Researcher: The target is the eukaryotic ribosomal protein L35Ae: MATDRLYSKGRVLGYERAMRNQNPNTSLIQVEGVQTTKDAQFYLGKRIAYVYRAKREVNGSKIRVIWGRIARTHGTNGVVKARFRNNLPPKSFGASVRIVSSQGT

The starting nanobody, numbered sequentially along its chain, is: QVQLQESGGGLVQAGGSLRLSCAASGSNVGLYSAGWYRQAPGKQREFVAISYLKYTNYAGSVKGRFTISRDNAKNTVYLQMNSLEPEDTAVYYCNVLPRGNLYWGQGTQVTVSA

Folding the sequences together gives this model.
């Protein structure tokens, strides 16, 4: 009865920084429990989900998901860059995200 | 390499205020994302506040009572904590993201007595 899907948690740190501009297509994520780039490399290519509750129902649910993928490691302390299908809203800064460890959709 | 020094913690009565500081020092210090987190005994570390460029966000439990700010010239991040409650008792950690590297402070204890 093990789950068909395993996940880890991450936390949104903000958008990728450009010179004087931010890049909202790419968010910086601190992977929970990961403190080194070596350990962060395990997560490359993994799917990542920002799950939130909206005010309105769509198809009977107020739960929304913005999917993305971890594109690469960033820096030396377990931060990764993730590209999301839709830009994360600024209200997501500081929020948890779910990183899928096994194959699934 | 960046070093963080938190200060301003201590014992305070419920309803009181404290201001936490987190000074970043070292080479290549440039802050655009900084945050405060807290961990009470036996609990997981929880988000408190984040400052990312011109955006700020707060945990629901502290919104309206806590204010994050920063002084980029001094490379310092602040957390003004007002209307403190016993449930705010925890070790408070700052983090910063200079040049894409995440650094954590060692933490400062905040204890709110009834």
């Amino acid at each position: 009865m093990a789950t068909d899907r395993l996940y880890s948690k991450g936390r949104v740190l903000g958008y990728e920084r450009a010179m004087r501009n931010q890049n909202p297509n790419t968010s910086l994520i601190q992977v929970e429990g990961v403190q080194t780039t070596k350990d962060a490399q395990f997560y490359l290519g993994k799917r990542i989900a920002y799950v939130y509750r909206a005010k309105r129902e769509v198809n009977g649910s107020k739960i929304r998901v913005i999917w993305g993928r971890i594109a690469r490691t960033h820096g030396t302390n377990g931060v990764v860059k993730a590209r999301f299908r839709n830009n994360l809203p600024p209200k997501s800064f500081g929020a948890s995200v779910r990183i899928v460890s096994s194959q699934g959709t | 390499q960046v070093q963080l020094q938190e200060s301003g913690g201590g014992l305070v009565q419920a309803g009181g205020s404290l201001r936490l500081s987190c000074a970043a020092s070292g080479s290549n210090v440039g802050l655009y994302s900084a945050g405060w987190y807290r961990q009470a005994p036996g609990k997981q570390r929880e988000f408190v506040a984040i400052s990312y460029l011109k955006y700020t966000n707060y945990a629901g439990s502290v919104k309206g009572r806590f204010t994050i700010s920063r002084d980029n010239a001094k490379n310092t991040v602040y957390l003004q904590m007002n209307s403190l409650e016993p449930e705010d008792t925890a070790v408070y950690y700052c983090n910063v993201l200079p040049r894409g590297n995440l650094y954590w402070g060692q933490g400062t204890q905040v204890t709110v007595s009834a």

All structures and binding changes here are computed predictions, not laboratory measurements.

The first design makes G30D in CDR1 and Y55D in CDR2. The binder's Gly30 has no stable contact, while its Tyr55 rests on the target's Pro90. Is binding lost?

Modeller: No, a gain is predicted, making this the best design so far. Asp55 still meets Pro90, Asp30 brushes the target's Arg17, and the binder's Arg99 backbone gains a hydrogen bond to the target's His74. Charge attraction to Arg17 may help, but neither mutation is isolated.

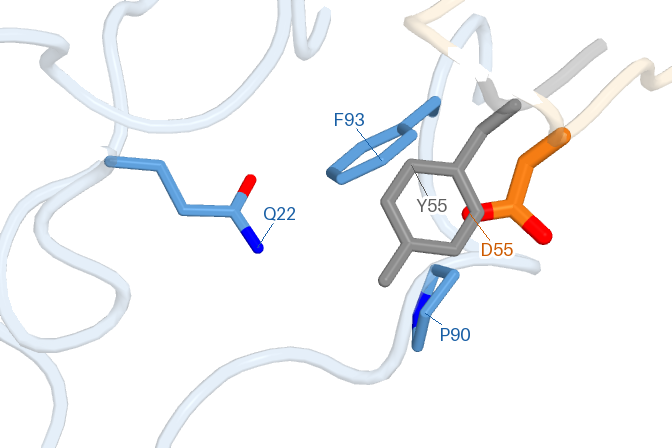
Y55D beside the target's Gln22, Pro90 and Phe93, with the old side chain gray, the new one orange and target residues blue. Here and below, any dashes link polar atoms that lie close in one sampled model; the text follows the consensus of the predictions, so the two can differ.

Researcher: Next come D30G, S33H and D55A. Besides those aspartate contacts, this affects Ser33 in CDR1, which hydrogen-bonds to the target's Leu13 backbone. Is the variant a weaker or stronger partner?

Modeller: Weaker, the prediction suggests. His33 only grazes Leu13, Ala55 hardly reaches Pro90, and Gly30 loses contact. The binder's Asn57 and Arg99 also lose hydrogen bonds to Pro90 and His74. Histidine may be too bulky to replace serine against that backbone.

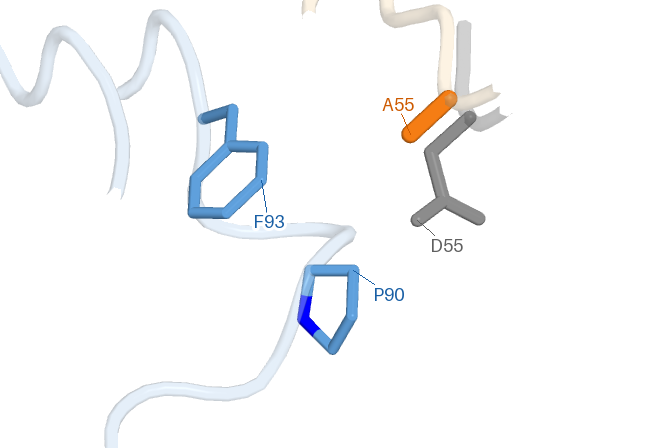
D55A with the target's Pro90 and Phe93.

Researcher: Tyr52 in CDR2 lies against the target's Gly14, Tyr15 and Phe93 and hydrogen-bonds to its Gln22. Is Y52E likely to harm binding?

Modeller: Yes, it is predicted to be very harmful, leaving no reliable binding arrangement. Glutamate probably cannot replace the ring's broad packing surface, and it brings charge beside aromatic residues.

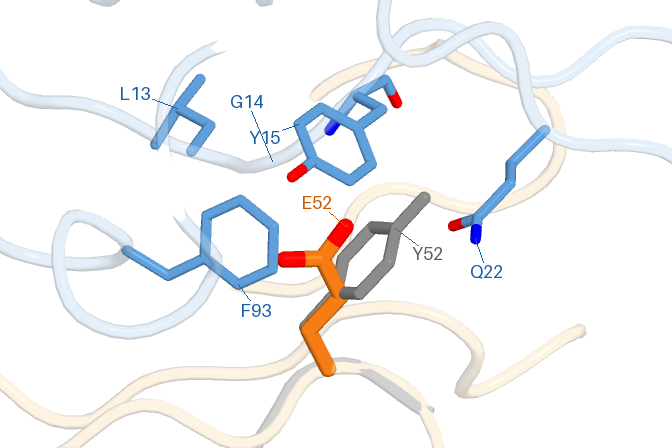
Y52E laid onto the earlier design's pose, with the target's Leu13, Gly14, Tyr15, Gln22 and Phe93.

Researcher: Consider S33R, I50V and L102V. Ser33 bonds to the target's Leu13, and Ile50 in CDR2 contacts its Leu13, Phe93 and Gly94. Leu102 in CDR3 sits on the target's Gln30 and Val79, with a backbone hydrogen bond to Asn77. Do these compromise binding relative to the best design so far?

Modeller: Yes, severely in the prediction, which cannot place the binder with confidence. Arginine may crowd the Leu13 backbone while the shorter valines leave gaps.

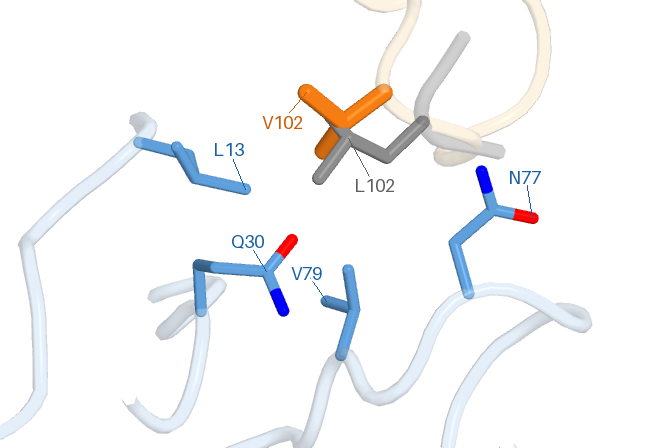
L102V with the target's Leu13, Gln30, Asn77 and Val79.

Researcher: What about Y32D, L53A and D55Y? Tyr32 in CDR1 leans on the target's Arg17, Leu53 in CDR2 skims its Arg17 and Gln22, and Asp55 meets its Pro90. Does binding improve?

Modeller: No, the predicted effect is roughly neutral, so these are not kept. Tyr55 covers Pro90 and Phe93, but Asp32 only brushes Arg17, and Ala53 only Gln22. The binder's Tyr52 trades its Gln22 hydrogen bond for packing, and Arg99 loses its bond to His74. Gains and losses may cancel.

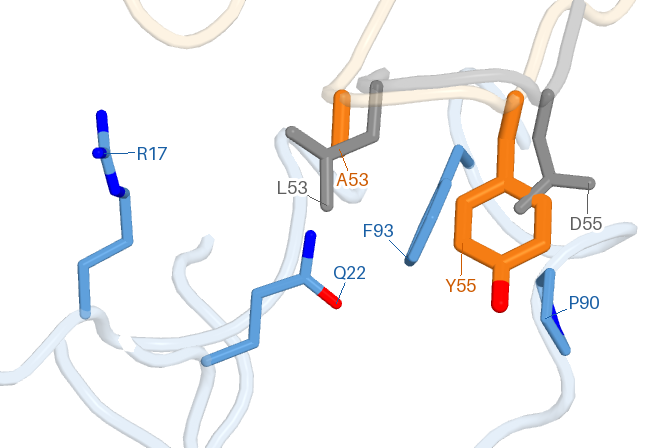
D55Y and L53A with the target's Arg17, Gln22, Pro90 and Phe93.

Researcher: Another design combines S33Y, G100Y and L102F. Ser33 bonds to the target's Leu13, the Gly100 backbone in CDR3 to its His74, and Leu102 contacts its Gln30, Val79 and Asn77. Is binding lost?

Modeller: Yes, predicted binding declines sharply, and no dependable complex emerges. The new rings may be too large for positions so close to the target, though any one could be responsible.

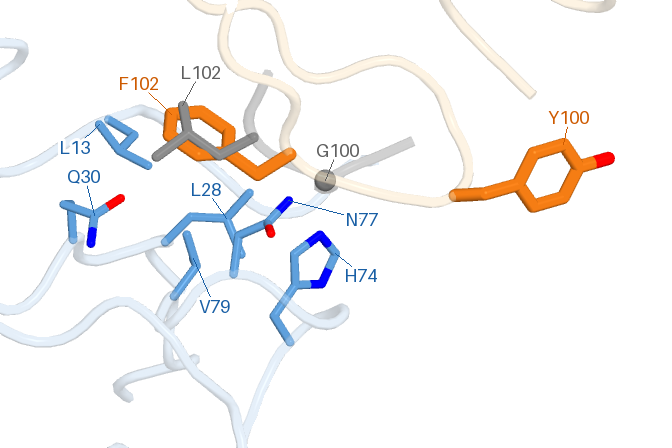
L102F and G100Y with the target's Leu13, Leu28, Gln30, His74, Asn77 and Val79.

Researcher: Take Y52V with L97K. Tyr52 covers the target's Gly14, Tyr15 and Phe93, while Leu97 in CDR3 nestles against its Leu13 and Leu28. Is this partner weaker or stronger?

Modeller: Much weaker, it appears from the prediction, with no convincing placement. Valine is hydrophobic but probably too small to stand in for the ring, and lysine would put charge against the target's leucines.

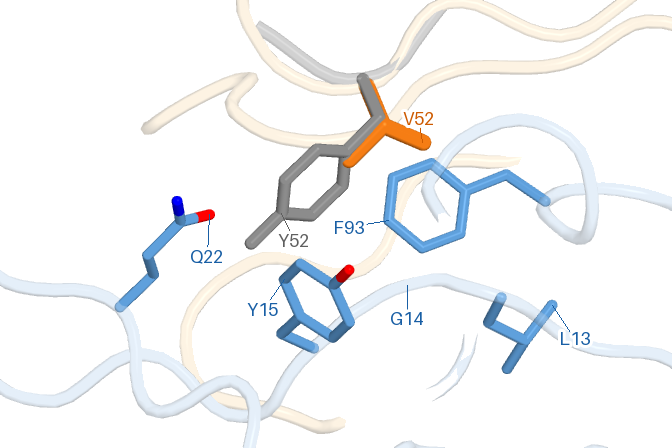
Y52V laid onto the earlier design's pose, with the target's Leu13, Gly14, Tyr15, Gln22 and Phe93.

Researcher: Are Y32R, L97Y and L102R likely to be harmful? Tyr32 contacts the target's Arg17, Leu97 its Leu13 and Leu28, and Leu102 its Gln30, Val79 and Asn77.

Modeller: Yes, great harm is expected, and the binding geometry becomes uncertain. Arg32 could repel Arg17, while tyrosine and arginine may fit poorly where compact leucines sat.

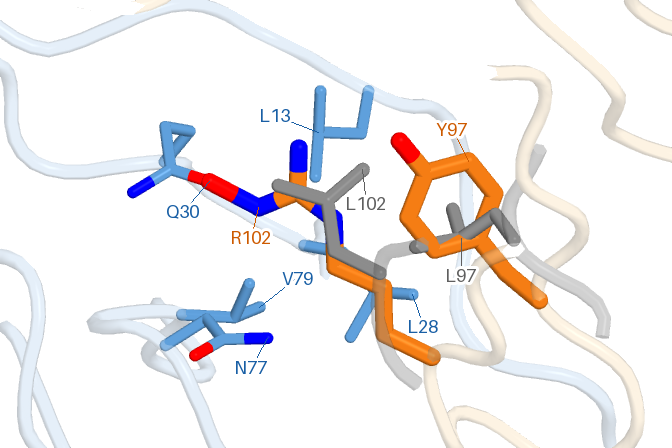
L102R and L97Y with the target's Leu13, Leu28, Gln30, Asn77 and Val79.

Researcher: Y52D and L53M change the ring lying on the target's Gly14, Tyr15 and Phe93, and the leucine skimming its Arg17 and Gln22. Do they compromise binding?

Modeller: Yes, heavily, with no trustworthy complex predicted. Losing Tyr52 is the likelier cause, since Y52E alone does similar damage and Leu53 contributes little contact.

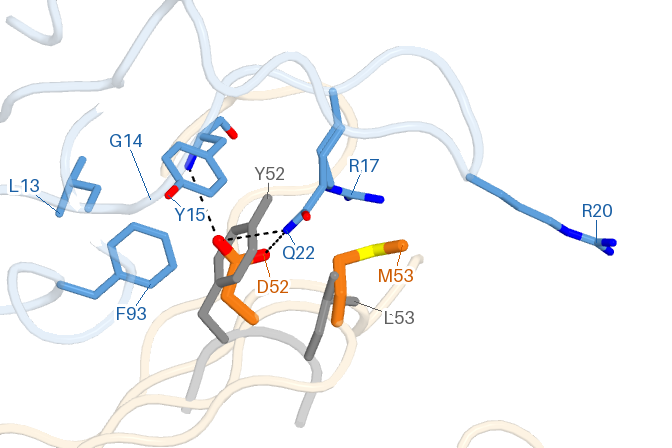
Y52D and L53M with the target's Leu13, Gly14, Tyr15, Arg17, Arg20, Gln22 and Phe93.

Researcher: Now N57S and L102I. Asn57 in CDR2 hydrogen-bonds to the target's backbone at Pro90, Lys91 and Phe93, and Leu102 rests on its Gln30 and Val79. Does binding improve?

Modeller: No, predicted binding is far worse, without a settled position on the target. Both mutations look conservative, but serine lacks the amide's reach, and isoleucine branches closer to the backbone. Either difference could spoil a close fit.

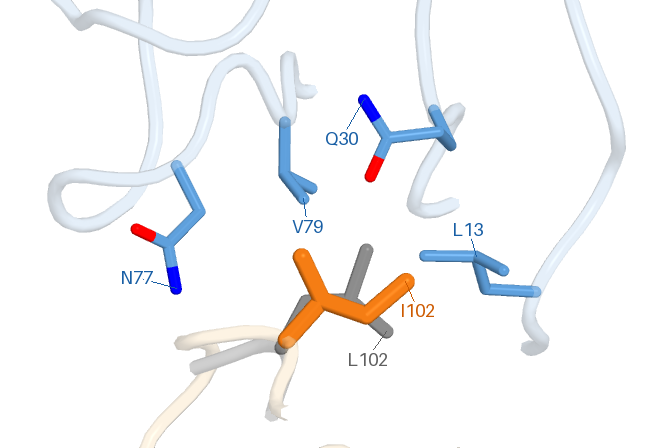
L102I with the target's Leu13, Gln30, Asn77 and Val79.

Researcher: The next design has S33N, G100S and N101D. Ser33 bonds to the target's Leu13 and Gly100 to its His74, while Asn101 in CDR3 lightly touches its His74, Gly75 and Thr76. Is binding lost?

Modeller: No, the prediction shows a gain, and this becomes the best design so far. Asn33 keeps the Leu13 bond, while Ser100 merely brushes His74 and Gly75. Asp101 settles against Gly75 and hydrogen-bonds to the backbone and side chains of Thr76 and Asn77. That network plausibly outweighs the packing lost by the binder's Tyr32 and Ile50, although the mutations are not separated.

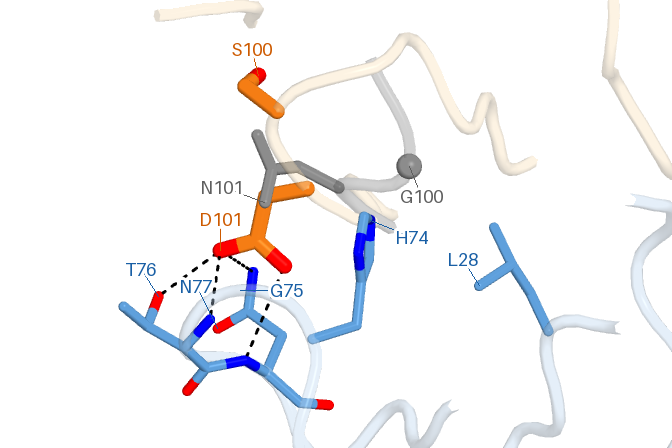
N101D and G100S with the target's Leu28, His74, Gly75, Thr76 and Asn77.

Researcher: From there come I50D, L53V and D55Y. Ile50 contacts the target's Leu13 and Phe93, Leu53 grazes its Gln22, and Asp55 meets its Pro90. Is the result a weaker or stronger partner?

Modeller: Far weaker as modelled, with no credible docking. Burying Asp50 against hydrophobic side chains is the main suspect, since an earlier design accommodates both Tyr55 and a smaller residue at 53.

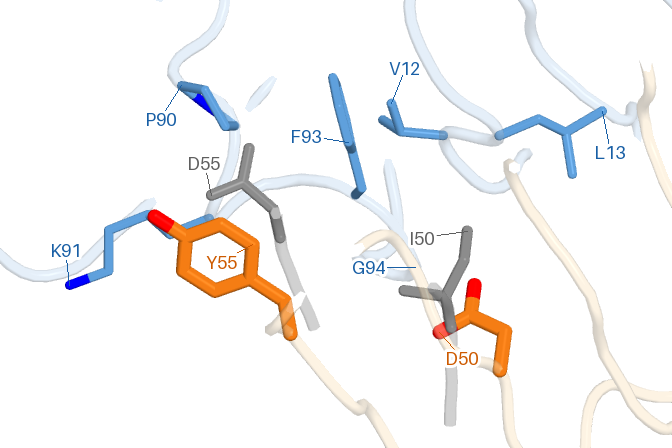
I50D and D55Y with the target's Val12, Leu13, Pro90, Lys91, Phe93 and Gly94.

Researcher: Are L31I, Y32F and S100D likely to be harmful? Leu31 in CDR1 has no lasting contact, Tyr32 now just brushes the target's Arg17, and Ser100 its His74 and Gly75.

Modeller: No, they are predicted to be beneficial, giving a new best design so far. Phe32 lies against the target's Arg20, Ile31 still makes no stable contact, and Asp100 remains a light touch. The ring's packing may help, but the contacts explain little else.

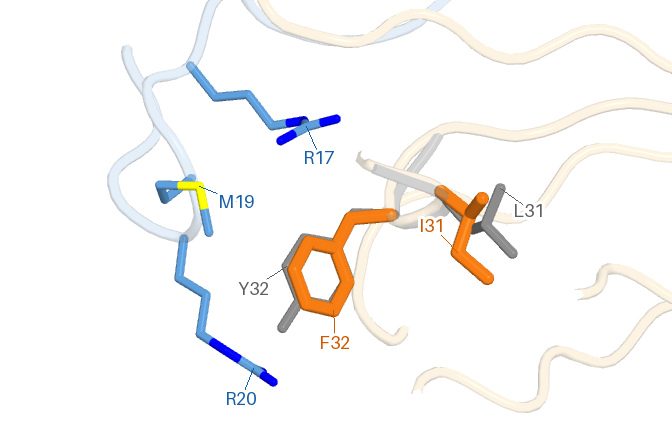
Y32F and L31I with the target's Arg17, Met19 and Arg20.

Researcher: Asp101 sits against the target's Gly75, Thr76 and Asn77, hydrogen-bonding to the latter two. Does D101E compromise binding?

Modeller: No, it is a predicted improvement and is carried forward. Glu101 still bonds to Thr76 and Asn77, though no longer to the Asn77 backbone. The binder's Phe32 gains packing on Arg17 and Met19, and Leu53 on Arg20, while Tyr52, Leu97 and Leu102 each give up some contact. The longer side chain may let the nanobody settle differently while staying anchored.

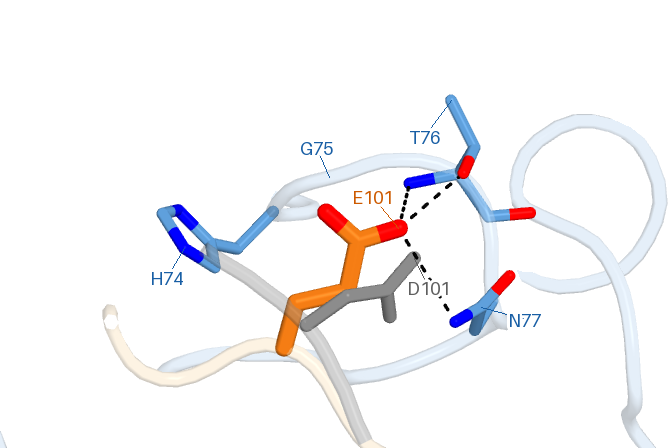
D101E with the target's His74, Gly75, Thr76 and Asn77.

Researcher: Asp55 now rests on the target's Pro90 and Phe93. Does D55L improve binding?

Modeller: No, predicted binding is about the same, so aspartate stays. Leu55 retains only Pro90, and the binder's Phe32, Phe47 and Asn57 lose contacts with Met19, Arg11 and Pro90 respectively. Charge at 55 seems dispensable.

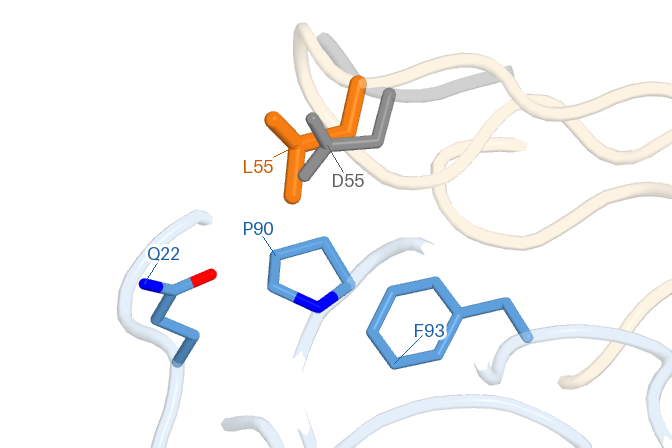
D55L with the target's Gln22, Pro90 and Phe93.

Researcher: Consider D55E, L97E and D100S. Asp55 contacts the target's Pro90 and Phe93, and Leu97 its Leu13 and Arg17. Asp100 now forms a salt bridge with the target's Lys81, bonds to its Arg17 backbone, and lies against Leu28, His74 and the like-charged Glu16. Is binding lost?

Modeller: Yes, predicted binding falls steeply, with no well-defined complex. Glu97 would put charge against Leu13, and Ser100 cannot form the salt bridge. Serine appears at 100 in an earlier improved design, so position 97 seems the stronger suspect.

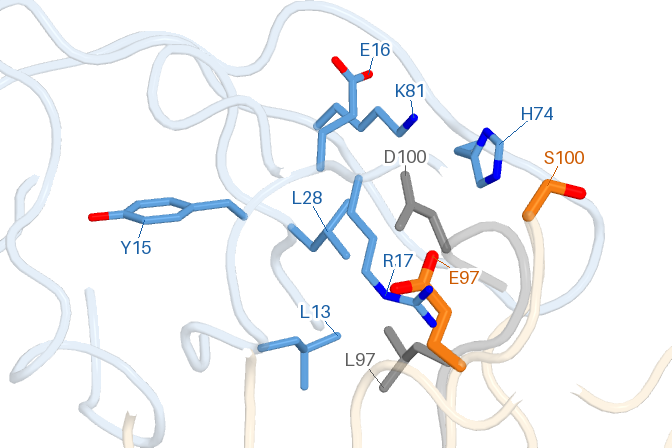
D100S and L97E laid onto the earlier design's pose, with the target's Leu13, Tyr15, Glu16, Arg17, Leu28, His74 and Lys81.

Researcher: What of I50V, L53F and E101N? Ile50 contacts the target's Leu13 and Phe93, Leu53 its Arg20, and Glu101 its Gly75, Thr76 and Asn77. Is this partner weaker or stronger?

Modeller: Much weaker, according to the prediction. Val50 loses Leu13, while Phe53 spreads over Arg17, Arg20 and Gln22, and the binder's Phe32 and Tyr52 lose Arg17. Asn101 keeps the hydrogen bonds but not the charge. Lost packing or charge may matter, though the contacts hardly explain so large a drop.

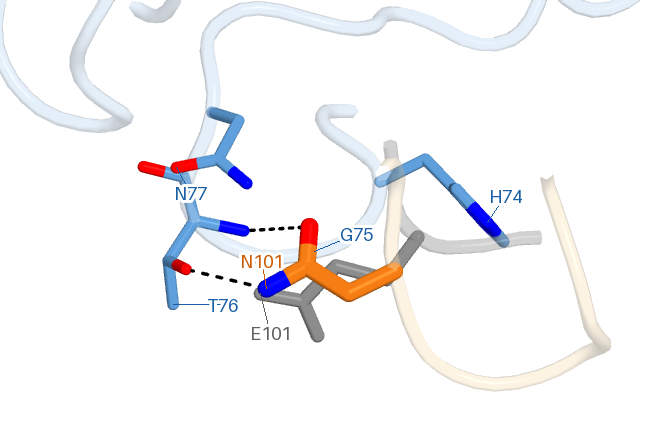
E101N with the target's His74, Gly75, Thr76 and Asn77.

Researcher: Are N57D, D100L and Y103K likely to be harmful? Asn57 bonds to the target's Pro90, Lys91 and Phe93 backbone, Asp100 pairs with its Lys81, and Tyr103 in CDR3 grazes its Asn77.

Modeller: Yes, very harmful in the prediction, which finds no reliable arrangement. Aspartate cannot donate hydrogen bonds as the Asn57 amide can, and Leu100 forfeits the salt bridge. The individual contributions remain unresolved.

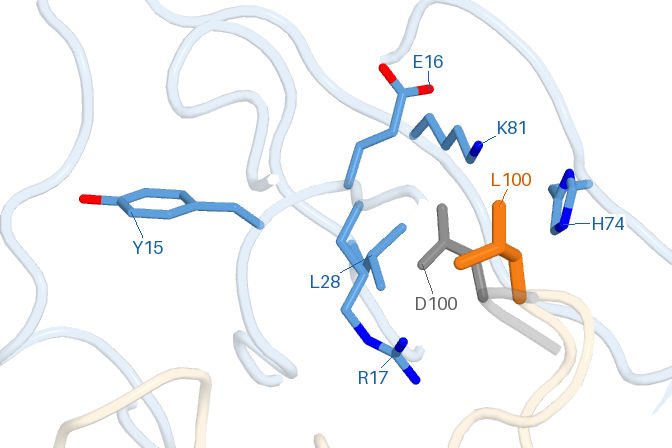
D100L laid onto the earlier design's pose, with the target's Tyr15, Glu16, Arg17, Leu28, His74 and Lys81.

Researcher: Which design is best overall?

Modeller: The one reached with D101E, predicted to bind far better than the start, with a confident interface. It carries G30D, L31I, Y32F, S33N, Y55D, G100D and N101E: QVQLQESGGGLVQAGGSLRLSCAASGSNVDIFNAGWYRQAPGKQREFVAISYLKDTNYAGSVKGRFTISRDNAKNTVYLQMNSLEPEDTAVYYCNVLPRDELYWGQGTQVTVSA

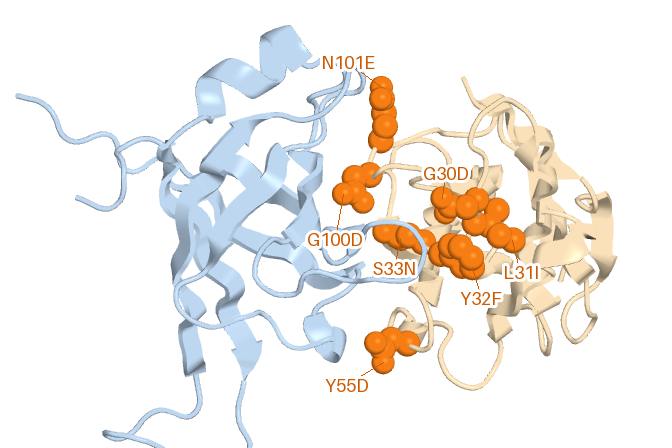
The final complex, with the target pale blue, the binder pale orange and side chains that differ from the start as orange spheres.

Researcher: What does this target want from a binder?

Modeller: The predictions favor a hydrophobic core: the binder's Tyr52, Ile50 and Leu97 over the target's Leu13, Gly14, Tyr15 and Phe93, with Leu102 against its Gln30. The binder's Asn57 and a small polar residue at 33 bond to the target's backbone. Its framework Tyr37 and Phe47 cover the target's Arg11, and its Phe32 meets Arg17, Met19 and Arg20.

Around that core, they favor acidic binder residues: Asp30 paired with Arg17, Asp100 with Lys81, and Glu101 hydrogen-bonded to Thr76 and Asn77. Position 55 is comparatively forgiving.

They disfavor losing the Tyr52 ring, charge at 50 or 97, bulk at 33, and replacing Asn57 or Leu102. Only the Tyr52 warning rests on an isolated mutation; the rest are inferred from combinations.